# Fitting an antibody to a peptidase A2 domain

A phenylalanine sits on a strand of our target, a peptidase A2 domain-containing protein from the Terrabacteria group. It shares the binding site with a loop of hydrophobic and acidic residues, and with an acidic stretch of helix.

Target sequence: MNTVIHLSNSDLPFIEIIVYYNNKSIRLPRVLIDTGSSSTILKLDLVEEIGLTVELDDVLGTISGVGGSEFVFFKTVDAIEINDFRIENFQVDIGTMNYGINIDGIIGMDFLLRARGIIDLNELILICK

Starting antibody Fv: VH: QITLKESGPTLVKPTQTLTLTCTFSGFSLDDGSGIDSWIRQPPGKALEWLASIFNDISKLYNPSLKSRLTVTKDTSKNQVVLTMTNMDPVDTATYYCARQVDGRLTYWGQGTLVTVSS VL: DIQMTQSPSSLSTSVGDRVTITCRASQDIKNLLAWYQQKPGKAPKLLIYDASKRPSGVASRFSGSGSGTDFTFTISSLQPEDVATYFCQQYLTTRLTFGQGTKLEIK

Here is the predicted structure of the unmutated complex.
């Protein structure tokens, strides 16, 4: 399966994904491919629409950056779909993602390794096997 | 410097609804980074968590009090508001707002004593 | 639901003494535990986080140790201004859970 990588004005690689949770879905058109991230992160304000909200007794985590720390909480989504490729029962981080750039989420190494992803920068495609 | 201050009535009659406001100074709630909580302490007793809010939809309530509590965040006024219905004398306590940073409660308001009596 | 059990419930000792307070979690919380000081009529103040780390500005006589389920808070040499209630808090999960507190007094 191949999907087109869209470069931003800053040459950052974006793809579109669909996230499935509790018989609902949301299309996230600006998800950054980031091999420097160990985890896949979705923007809280967007995924609340499909019920991905904080729940009592959820495990919390933090992401540390230059400007301080940001809370994340962990959820298992029913599926993440890229074009016609699909990974089911996948754990994601949910965070506010206030990074000063317009992104809907991050696809990290956890997803890329499980998808056996190939990032072809010559053809600007992501291949999932 | 980040500060939090609770405001609202200090005396409430039984059955009335309590509304408390936490006002933030030195920090904008609009950045969306953090968890804001309401915690109370009856005189001479342990702290009791009431509610936490991440944003307008992501909210948590103490299950034993959930039917009586509502928490909202108004970023335009830099405020977090707690509403507690059907007040009773056992609800007499000092009410605190607090902000979690990195999982722990780093910033606390000074607290406001709310007395519930006829 | 994670419960935090703290002991002793109260302690009376002398200036200069070593003070030890313990906190036990009902399940493994890794190192995600904080200790707070609350003086009468005041809001709590964070003294220790991640079981053993001290925020900037907190006196070096305050320390913490432990991981998993068993945690210890220590004041190496008690000062008169340390009269307060001390309590622990776990932050592995979204439910804020506090220890019952230890009231510390000077003889």
């Amino acid at each position: 399966m191949n999907t087109v990588i869209h470069l931003s004005n800053s040459d950052l690689p974006f793809i579109e994904i669909i996230v499935y949770y509790n018989n609902k879905s949301i299309r996230l058109p600006r998800v950054l491919i980031d091999t420097g991230s160990s985890s896949t992160i979705l923007k809280l304000d967007l995924v609340e629409e499909i019920g991905l909200t904080v729940e009592l007794d959820d495990v919390l985590g933090t992401i540390s950056g230059v400007g301080g720390s940001e809370f994340v909480f962990f959820k298992t989504v029913d599926a993440i779909e890229i074009n016609d490729f699909r990974i089911e029962n996948f754990q994601v981080d949910i965070g506010t993602m206030n990074y000063g750039i317009n992104i809907d989420g991050i696809i990290g190494m956890d997803f890329l390794l499980r998808a056996r992803g190939i990032i072809d920068l010559n053809e600007l495609i992501l291949i999932c096997k | 410097q980040i500060t939090l201050k609770e405001s609202g009535p200090t005396l409430v009659k039984p059955t009335q609804t309590l509304t408390l406001t936490c006002t933030f100074s030195g920090f904008s709630l609009d950045d969306g980074s953090g968890i804001d909580s309401w915690i109370r302490q009856p005189p001479g007793k342990a702290l009791e968590w009431l509610a936490s809010i991440f944003n307008d939809i992501s909210k948590l309530y103490n299950p034993s009090l959930k039917s009586r509590l509502t928490v909202t965040k108004d970023t335009s006024k830099n405020q977090v508001v707690l509403t507690m219905t059907n007040m009773d004398p056992v609800d007499t306590a000092t009410y605190y707002c607090a902000r979690q940073v990195d999982g722990r409660l780093t910033y606390w308001g000074q607290g406001t004593l709310v007395t519930v009596s006829s | 639901d994670i419960q935090m059990t703290q002991s002793p419930s109260s302690l009376s000792t002398s200036v200069g003494d070593r003070v030890t307070i313990t906190c036990r979690a009902s399940q493994d919380i890794k190192n995600l535990l904080a200790w707070y000081q609350q003086k009468p009529g005041k809001a709590p103040k964070l003294l220790i986080y991640d079981a053993s780390k001290r925020p900037s500005g907190v006196a070096s006589r305050f320390s913490g140790s432990g991981s998993g389920t068993d945690f210890t808070f220590t004041i190496s040499s008690l000062q008169p201004e340390d009269v307060a209630t001390y309590f622990c808090q776990q932050y592995l999960t979204t439910r804020l859970t506090f220890g019952q507190g230890t009231k510390l007094e000077i003889k």

H: and L: mark the antibody's heavy and light chains, and residues without a prefix belong to the target. Numbering is sequential along each chain. All structures here are modelled, and all outcomes are computed from them, not measured.

## The acidic loop and its neighbouring strand

Problem: H:N55 hydrogen-bonds to D45, H:K59 grazes V54, and L:R95 rests on L56 while forming a salt bridge with D57. Are H:N55→G, H:K59→Q and L:R95→L together likely to strengthen binding?

Solution: No, they are probably neutral. The hydrogen bond and salt bridge disappear, while L:L95 still meets L56. The contacts don't explain why these losses are tolerated. The starting design remains the baseline, which changes only when a mutant beats it.

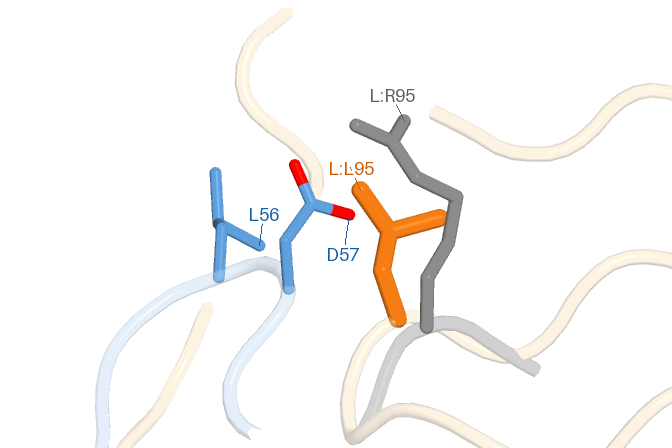
L:R95→L beside L56 and D57, with the old side chain gray, the new one orange and target residues blue. Dashes in these pictures mark polar contacts in a single prediction; the text follows the consensus of the predictions, so the two can differ.

Problem: H:S33 brushes T96, L:T94 hydrogen-bonds to the backbone of E55, D57 and D58, and L:R95 pairs with D57. Is it correct that the H:S33→Y, L:T94→P, L:R95→V mutant outperforms the baseline?

Solution: Incorrect; it is predicted to underperform. The tyrosine makes little contact. Proline and valine pack against the loop, but the hydrogen bonds and salt bridge there are gone, a plausible cost.

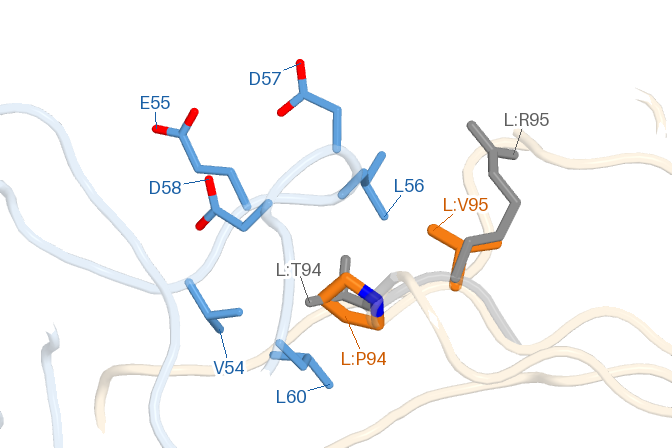
L:T94→P and L:R95→V with target residues V54 to D58 and L60.

Problem: H:G103, in CDR-H3, only skims F71. Does the H:G103→L mutant outperform the baseline?

Solution: Yes, it is predicted to, and it becomes the new baseline. Leucine lies against L60, G61 and T62, probably burying strand surface that glycine cannot cover. Nearby, H:F54 replaces H:Q100 against F71.

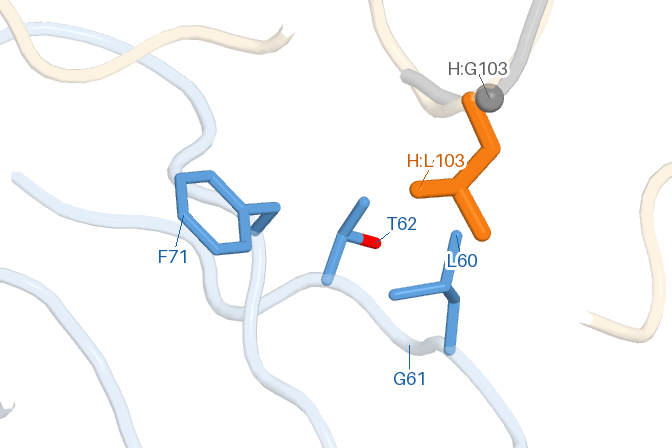
H:G103→L with L60, G61, T62 and F71.

Problem: H:G34 grazes F71, H:L103 covers L60 to T62, and L:T94 bonds to the loop backbone. True or false: H:G34→Y, H:L103→F and L:T94→L would favor binding.

Solution: False; predicted binding is far worse. H:F103 adds contact with F71 and H:Y34 hardly engages, while L:L94 keeps only the packing on L60. Lost hydrogen bonds probably contribute, though the three mutations' shares are unclear.

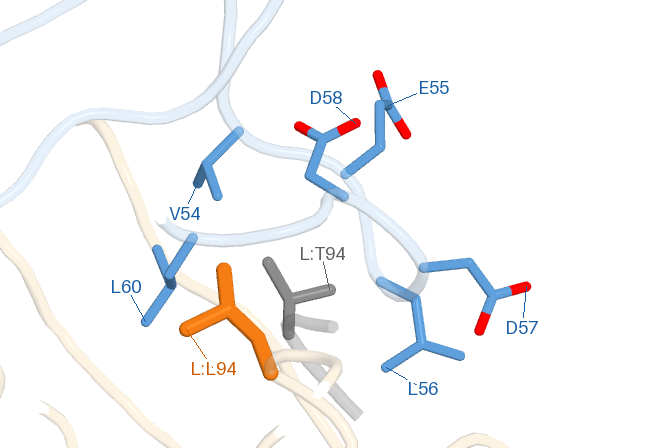
L:T94→L with target residues V54 to D58 and L60.

Problem: L:R95, in CDR-L3, touches L56 and pairs with D57. What does L:R95→L alone do to affinity?

Solution: It lowers predicted affinity. Leucine keeps the L56 contact but offers D57 no positive charge. The salt bridge seems useful here, and the companion mutations or different baseline may have masked its loss in the first mutant.

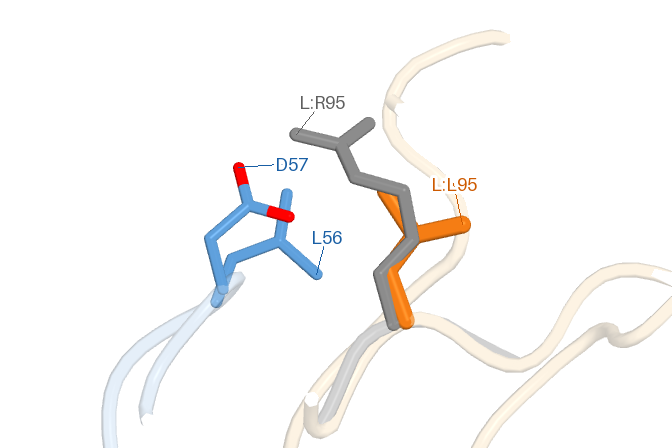
L:R95→L beside L56 and D57.

## The heavy chain's side of the interface

Problem: In CDR-H2, H:F54 contacts V54 and F71, H:I57 meets E48, and H:L60 covers V54 to L56. With H:F54→I, H:I57→Q and H:L60→K, is binding tightened or loosened?

Solution: Greatly loosened, by the look of the prediction. The mutant cannot be placed reliably on the target, so its contacts are unknown. Shrinking one hydrophobic side chain and making two others polar may undo the packing.

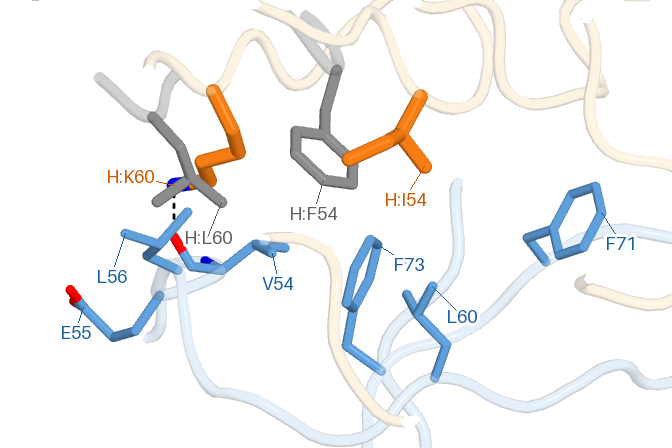
H:L60→K and H:F54→I with target residues V54 to L56, L60, F71 and F73.

Problem: H:S33, in CDR-H1, just reaches T96. Is H:S33→N likely to strengthen binding?

Solution: No, it is probably neutral. Asparagine brushes S69, E70, F71 and T96, apparently too lightly to matter.

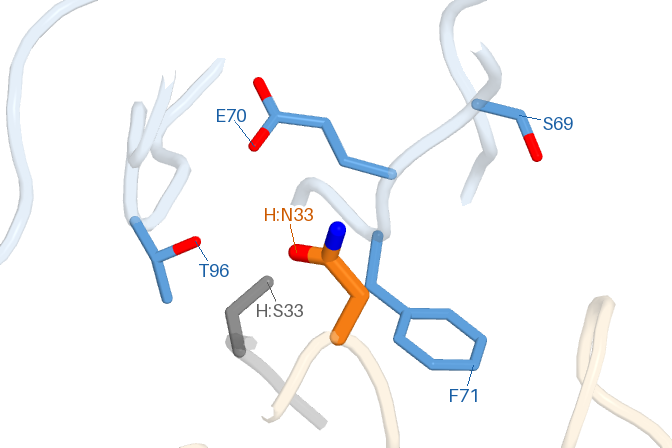
H:S33→N with S69, E70, F71 and T96.

Problem: H:S58 hydrogen-bonds to E48 and sits against V54. Is it correct that the H:S58→T mutant outperforms the baseline?

Solution: Incorrect; it is expected to underperform. Threonine keeps both interactions, so its own contacts don't explain the drop. H:I57 comes away from E48, but that link is uncertain.

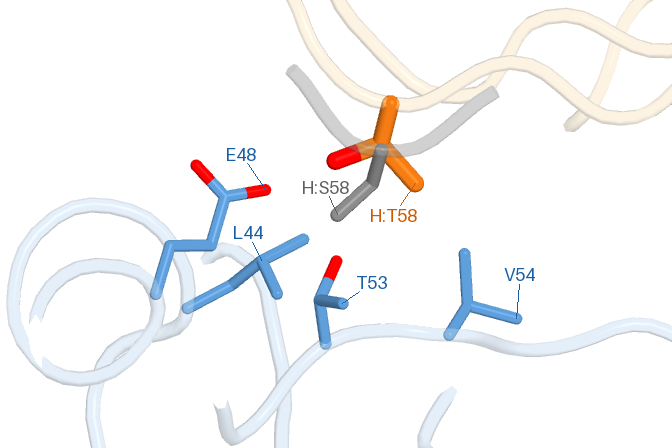
H:S58→T with L44, E48, T53 and V54.

Problem: H:G34 makes only glancing contact with F71. Does the H:G34→R mutant outperform the baseline?

Solution: No, they are predicted to perform alike. Arginine also just skims F71 and forms no salt bridge, suggesting that a positive charge adds little without a partner.

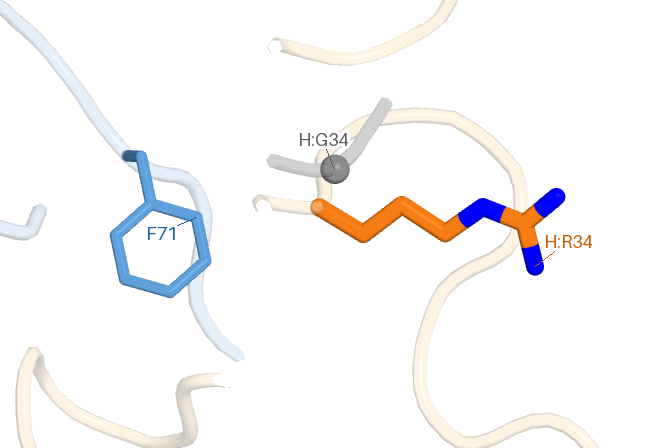
H:G34→R beside F71.

## CDR-L3 and the surface around L56

Problem: H:L103 covers L60 to T62, L:T93 contacts D57 and D58, and L:R95 pairs with D57. True or false: H:L103→M, L:T93→K and L:R95→T would favor binding.

Solution: False; they are predicted to disfavor it. Methionine trades L60 for F71, lysine loses D58, and L:T95 leaves L56 and offers D57 only a hydrogen bond. Any of these could contribute.

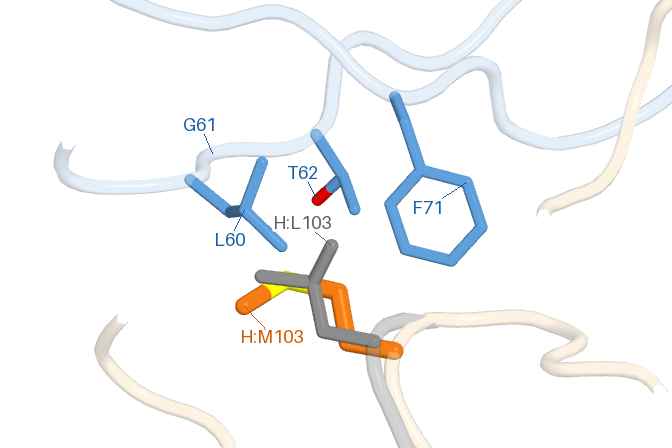
H:L103→M with L60, G61, T62 and F71.

Problem: L:T94 nestles against V54, D58 and L60 while bonding to the loop backbone. What does L:T94→M do to affinity?

Solution: It lowers computed affinity. Methionine contacts V54, L56 and L60 and keeps the main-chain bond to D58. It lacks threonine's hydroxyl, however, and packing apparently cannot replace the side-chain hydrogen bonds.

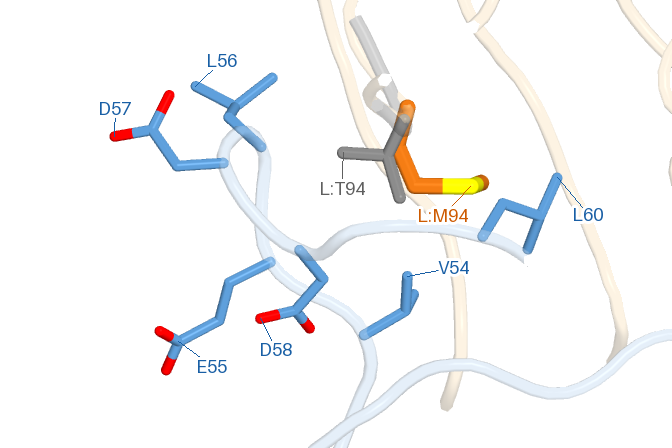
L:T94→M with target residues V54 to D58 and L60.

Problem: H:G32 grazes N98, H:I57 leans on E48, and L:R95 pairs with D57. With H:G32→E, H:I57→L and L:R95→E, is binding tightened or loosened?

Solution: Loosened, as modelled. Neither new heavy-chain residue holds a steady contact. L:E95 still touches L56 but puts a negative charge beside D57, probably turning attraction into repulsion.

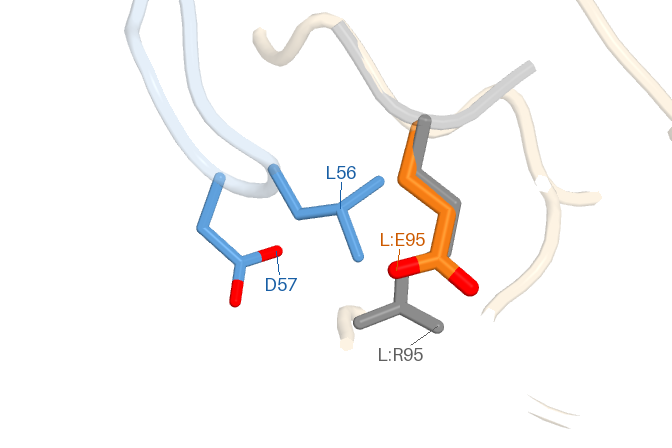
L:R95→E beside L56 and D57.

Problem: L:T94 bonds to the backbone of E55, D57 and D58. Is L:T94→L alone likely to strengthen binding?

Solution: No, it is predicted to weaken it. Leucine meets V54 and L60 but loses all of threonine's hydrogen bonds to the target. As with proline and methionine, the missing hydroxyl is a likely cause.

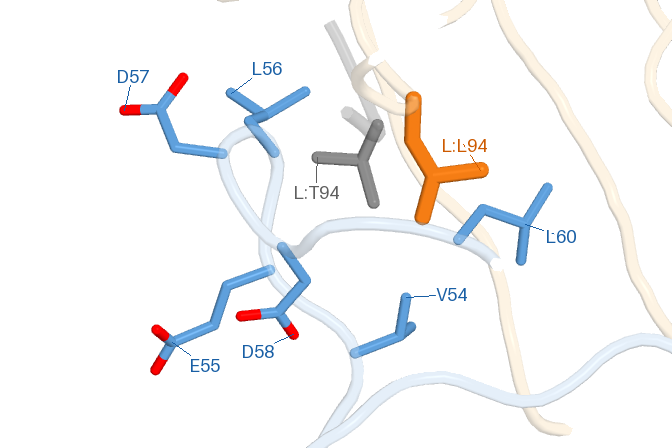
L:T94→L with target residues V54 to D58 and L60.

Problem: H:Y61 has only faint contact with L56. Is it correct that the H:Y61→W mutant outperforms the baseline?

Solution: Incorrect; predicted performance is on par. Tryptophan's contact is just as faint, so this position probably lies too far out for a larger ring to help.

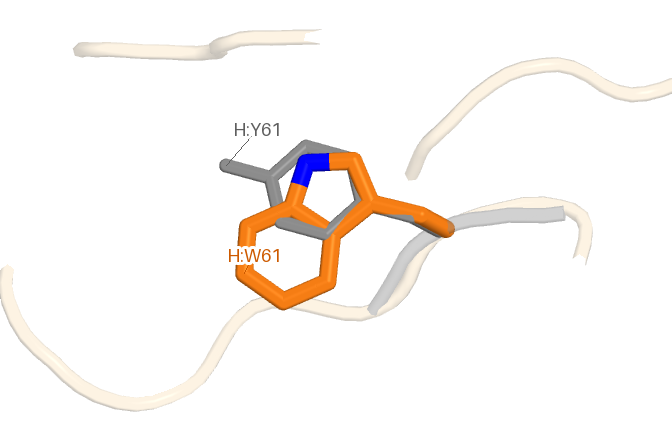
H:Y61→W, with no target residue close enough to be drawn.

## The helix and the strand around F71

Problem: H:S33 brushes T96, H:D56 has no stable target contact, and H:S58 touches V54 and bonds to E48. Does the H:S33→N, H:D56→N, H:S58→R mutant outperform the baseline?

Solution: Yes, it is predicted to, and all three mutations join H:L103 in the baseline. H:R58 forms salt bridges with D45 and E48 while lying against L44 and V54. H:N33 bonds to the S69 backbone and contacts E70.

Arginine's long, positively tipped side chain seems well suited to the acidic helix, and H:S33→N alone is neutral. Still, arginine cannot take sole credit: H:N56 makes no steady contact, but removing a negative charge may also help against an acidic site.

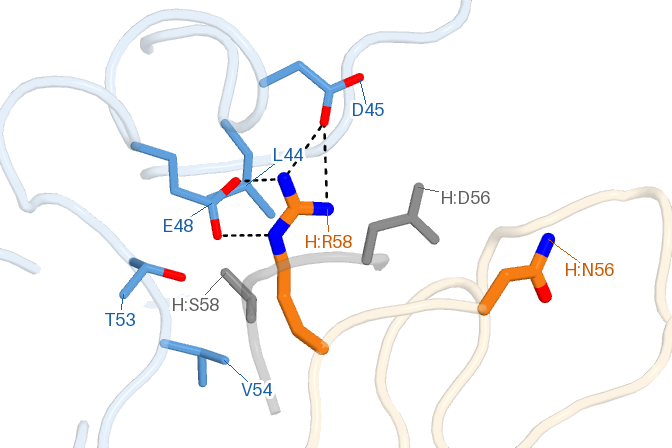
H:S58→R and H:D56→N with L44, D45, E48, T53 and V54.

Problem: H:F54 contacts V54 and F71, L:K30 has no lasting contact, and L:T94 bonds to the loop backbone. True or false: H:F54→L, L:K30→R and L:T94→M would favor binding.

Solution: False; they are expected to disfavor it. H:L54 loses F71, L:R30 merely grazes V59, and L:M94 retains only L60. The lost hydrogen bonds probably matter again, perhaps along with the lost aromatic ring.

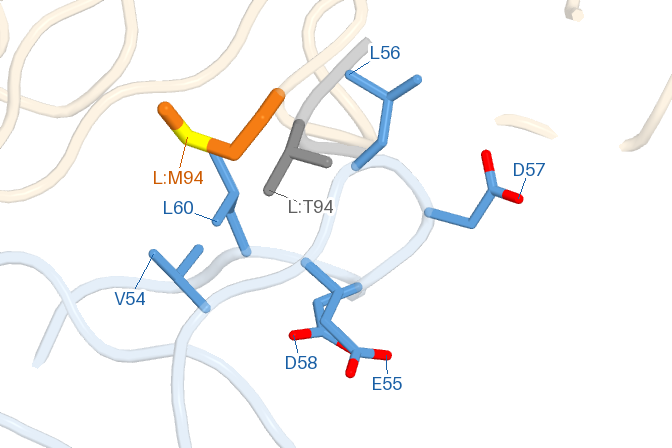
L:T94→M with target residues V54 to D58 and L60.

Problem: H:N33 engages S69 and E70, H:F54 contacts V54 and F71, and H:D102 skims T62 and S69. What do H:N33→S, H:F54→Y and H:D102→H do to affinity?

Solution: They lower predicted affinity. Serine has no steady contact, tyrosine adds L60, and histidine only brushes S69. Losing the asparagine's hydrogen bond may contribute, but the effects cannot be separated.

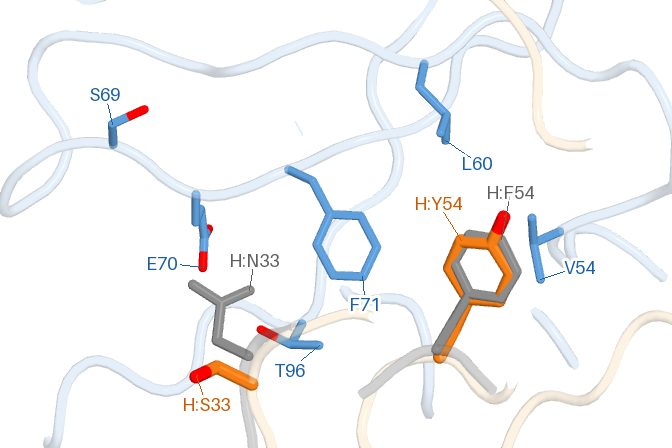
H:F54→Y and H:N33→S with V54, L60, S69 to F71 and T96.

## The whole interface

The best design carries H:S33→N, H:D56→N, H:S58→R and H:G103→L, with the light chain unchanged. It is predicted to bind better than the start, and its interface is modelled with confidence.

Final sequence: VH: QITLKESGPTLVKPTQTLTLTCTFSGFSLDDGNGIDSWIRQPPGKALEWLASIFNNIRKLYNPSLKSRLTVTKDTSKNQVVLTMTNMDPVDTATYYCARQVDLRLTYWGQGTLVTVSS VL: DIQMTQSPSSLSTSVGDRVTITCRASQDIKNLLAWYQQKPGKAPKLLIYDASKRPSGVASRFSGSGSGTDFTFTISSLQPEDVATYFCQQYLTTRLTFGQGTKLEIK

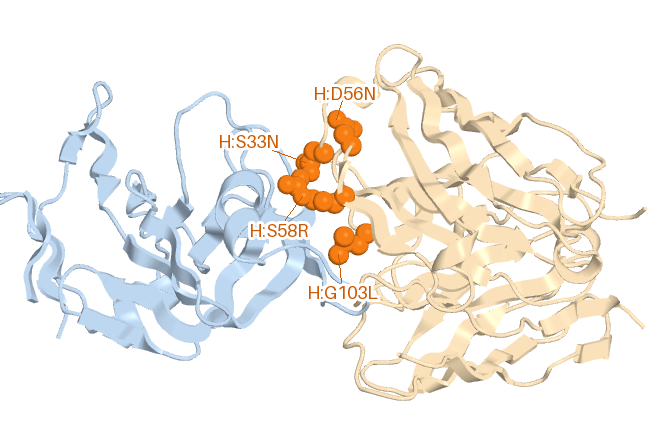
The final complex, with the target pale blue, the binder pale orange and side chains that differ from the start as orange spheres.

At the target's acidic loop, the predictions favor polar partners: L:T94 to hydrogen-bond with the backbone and a positive L:R95 to pair with D57. Along the strand from L60 to T62, they favor a hydrophobic side chain, H:L103. At the helix they favor the long, positive H:R58, at least when combined with a neutral H:N56 and with H:N33 reaching S69. Between these patches, H:I35, H:W49, H:F54, H:L60 and H:P63 give hydrophobic cover to V54, L56 and F71.

The predictions argue against trading the hydroxyl of L:T94 for hydrophobic bulk, removing or reversing the charge of L:R95, and putting threonine in place of H:R58. They also disfavor making the hydrophobic face of CDR-H2 both smaller and more polar. Simply enlarging fringe residues such as H:G34 and H:Y61 brings no predicted gain.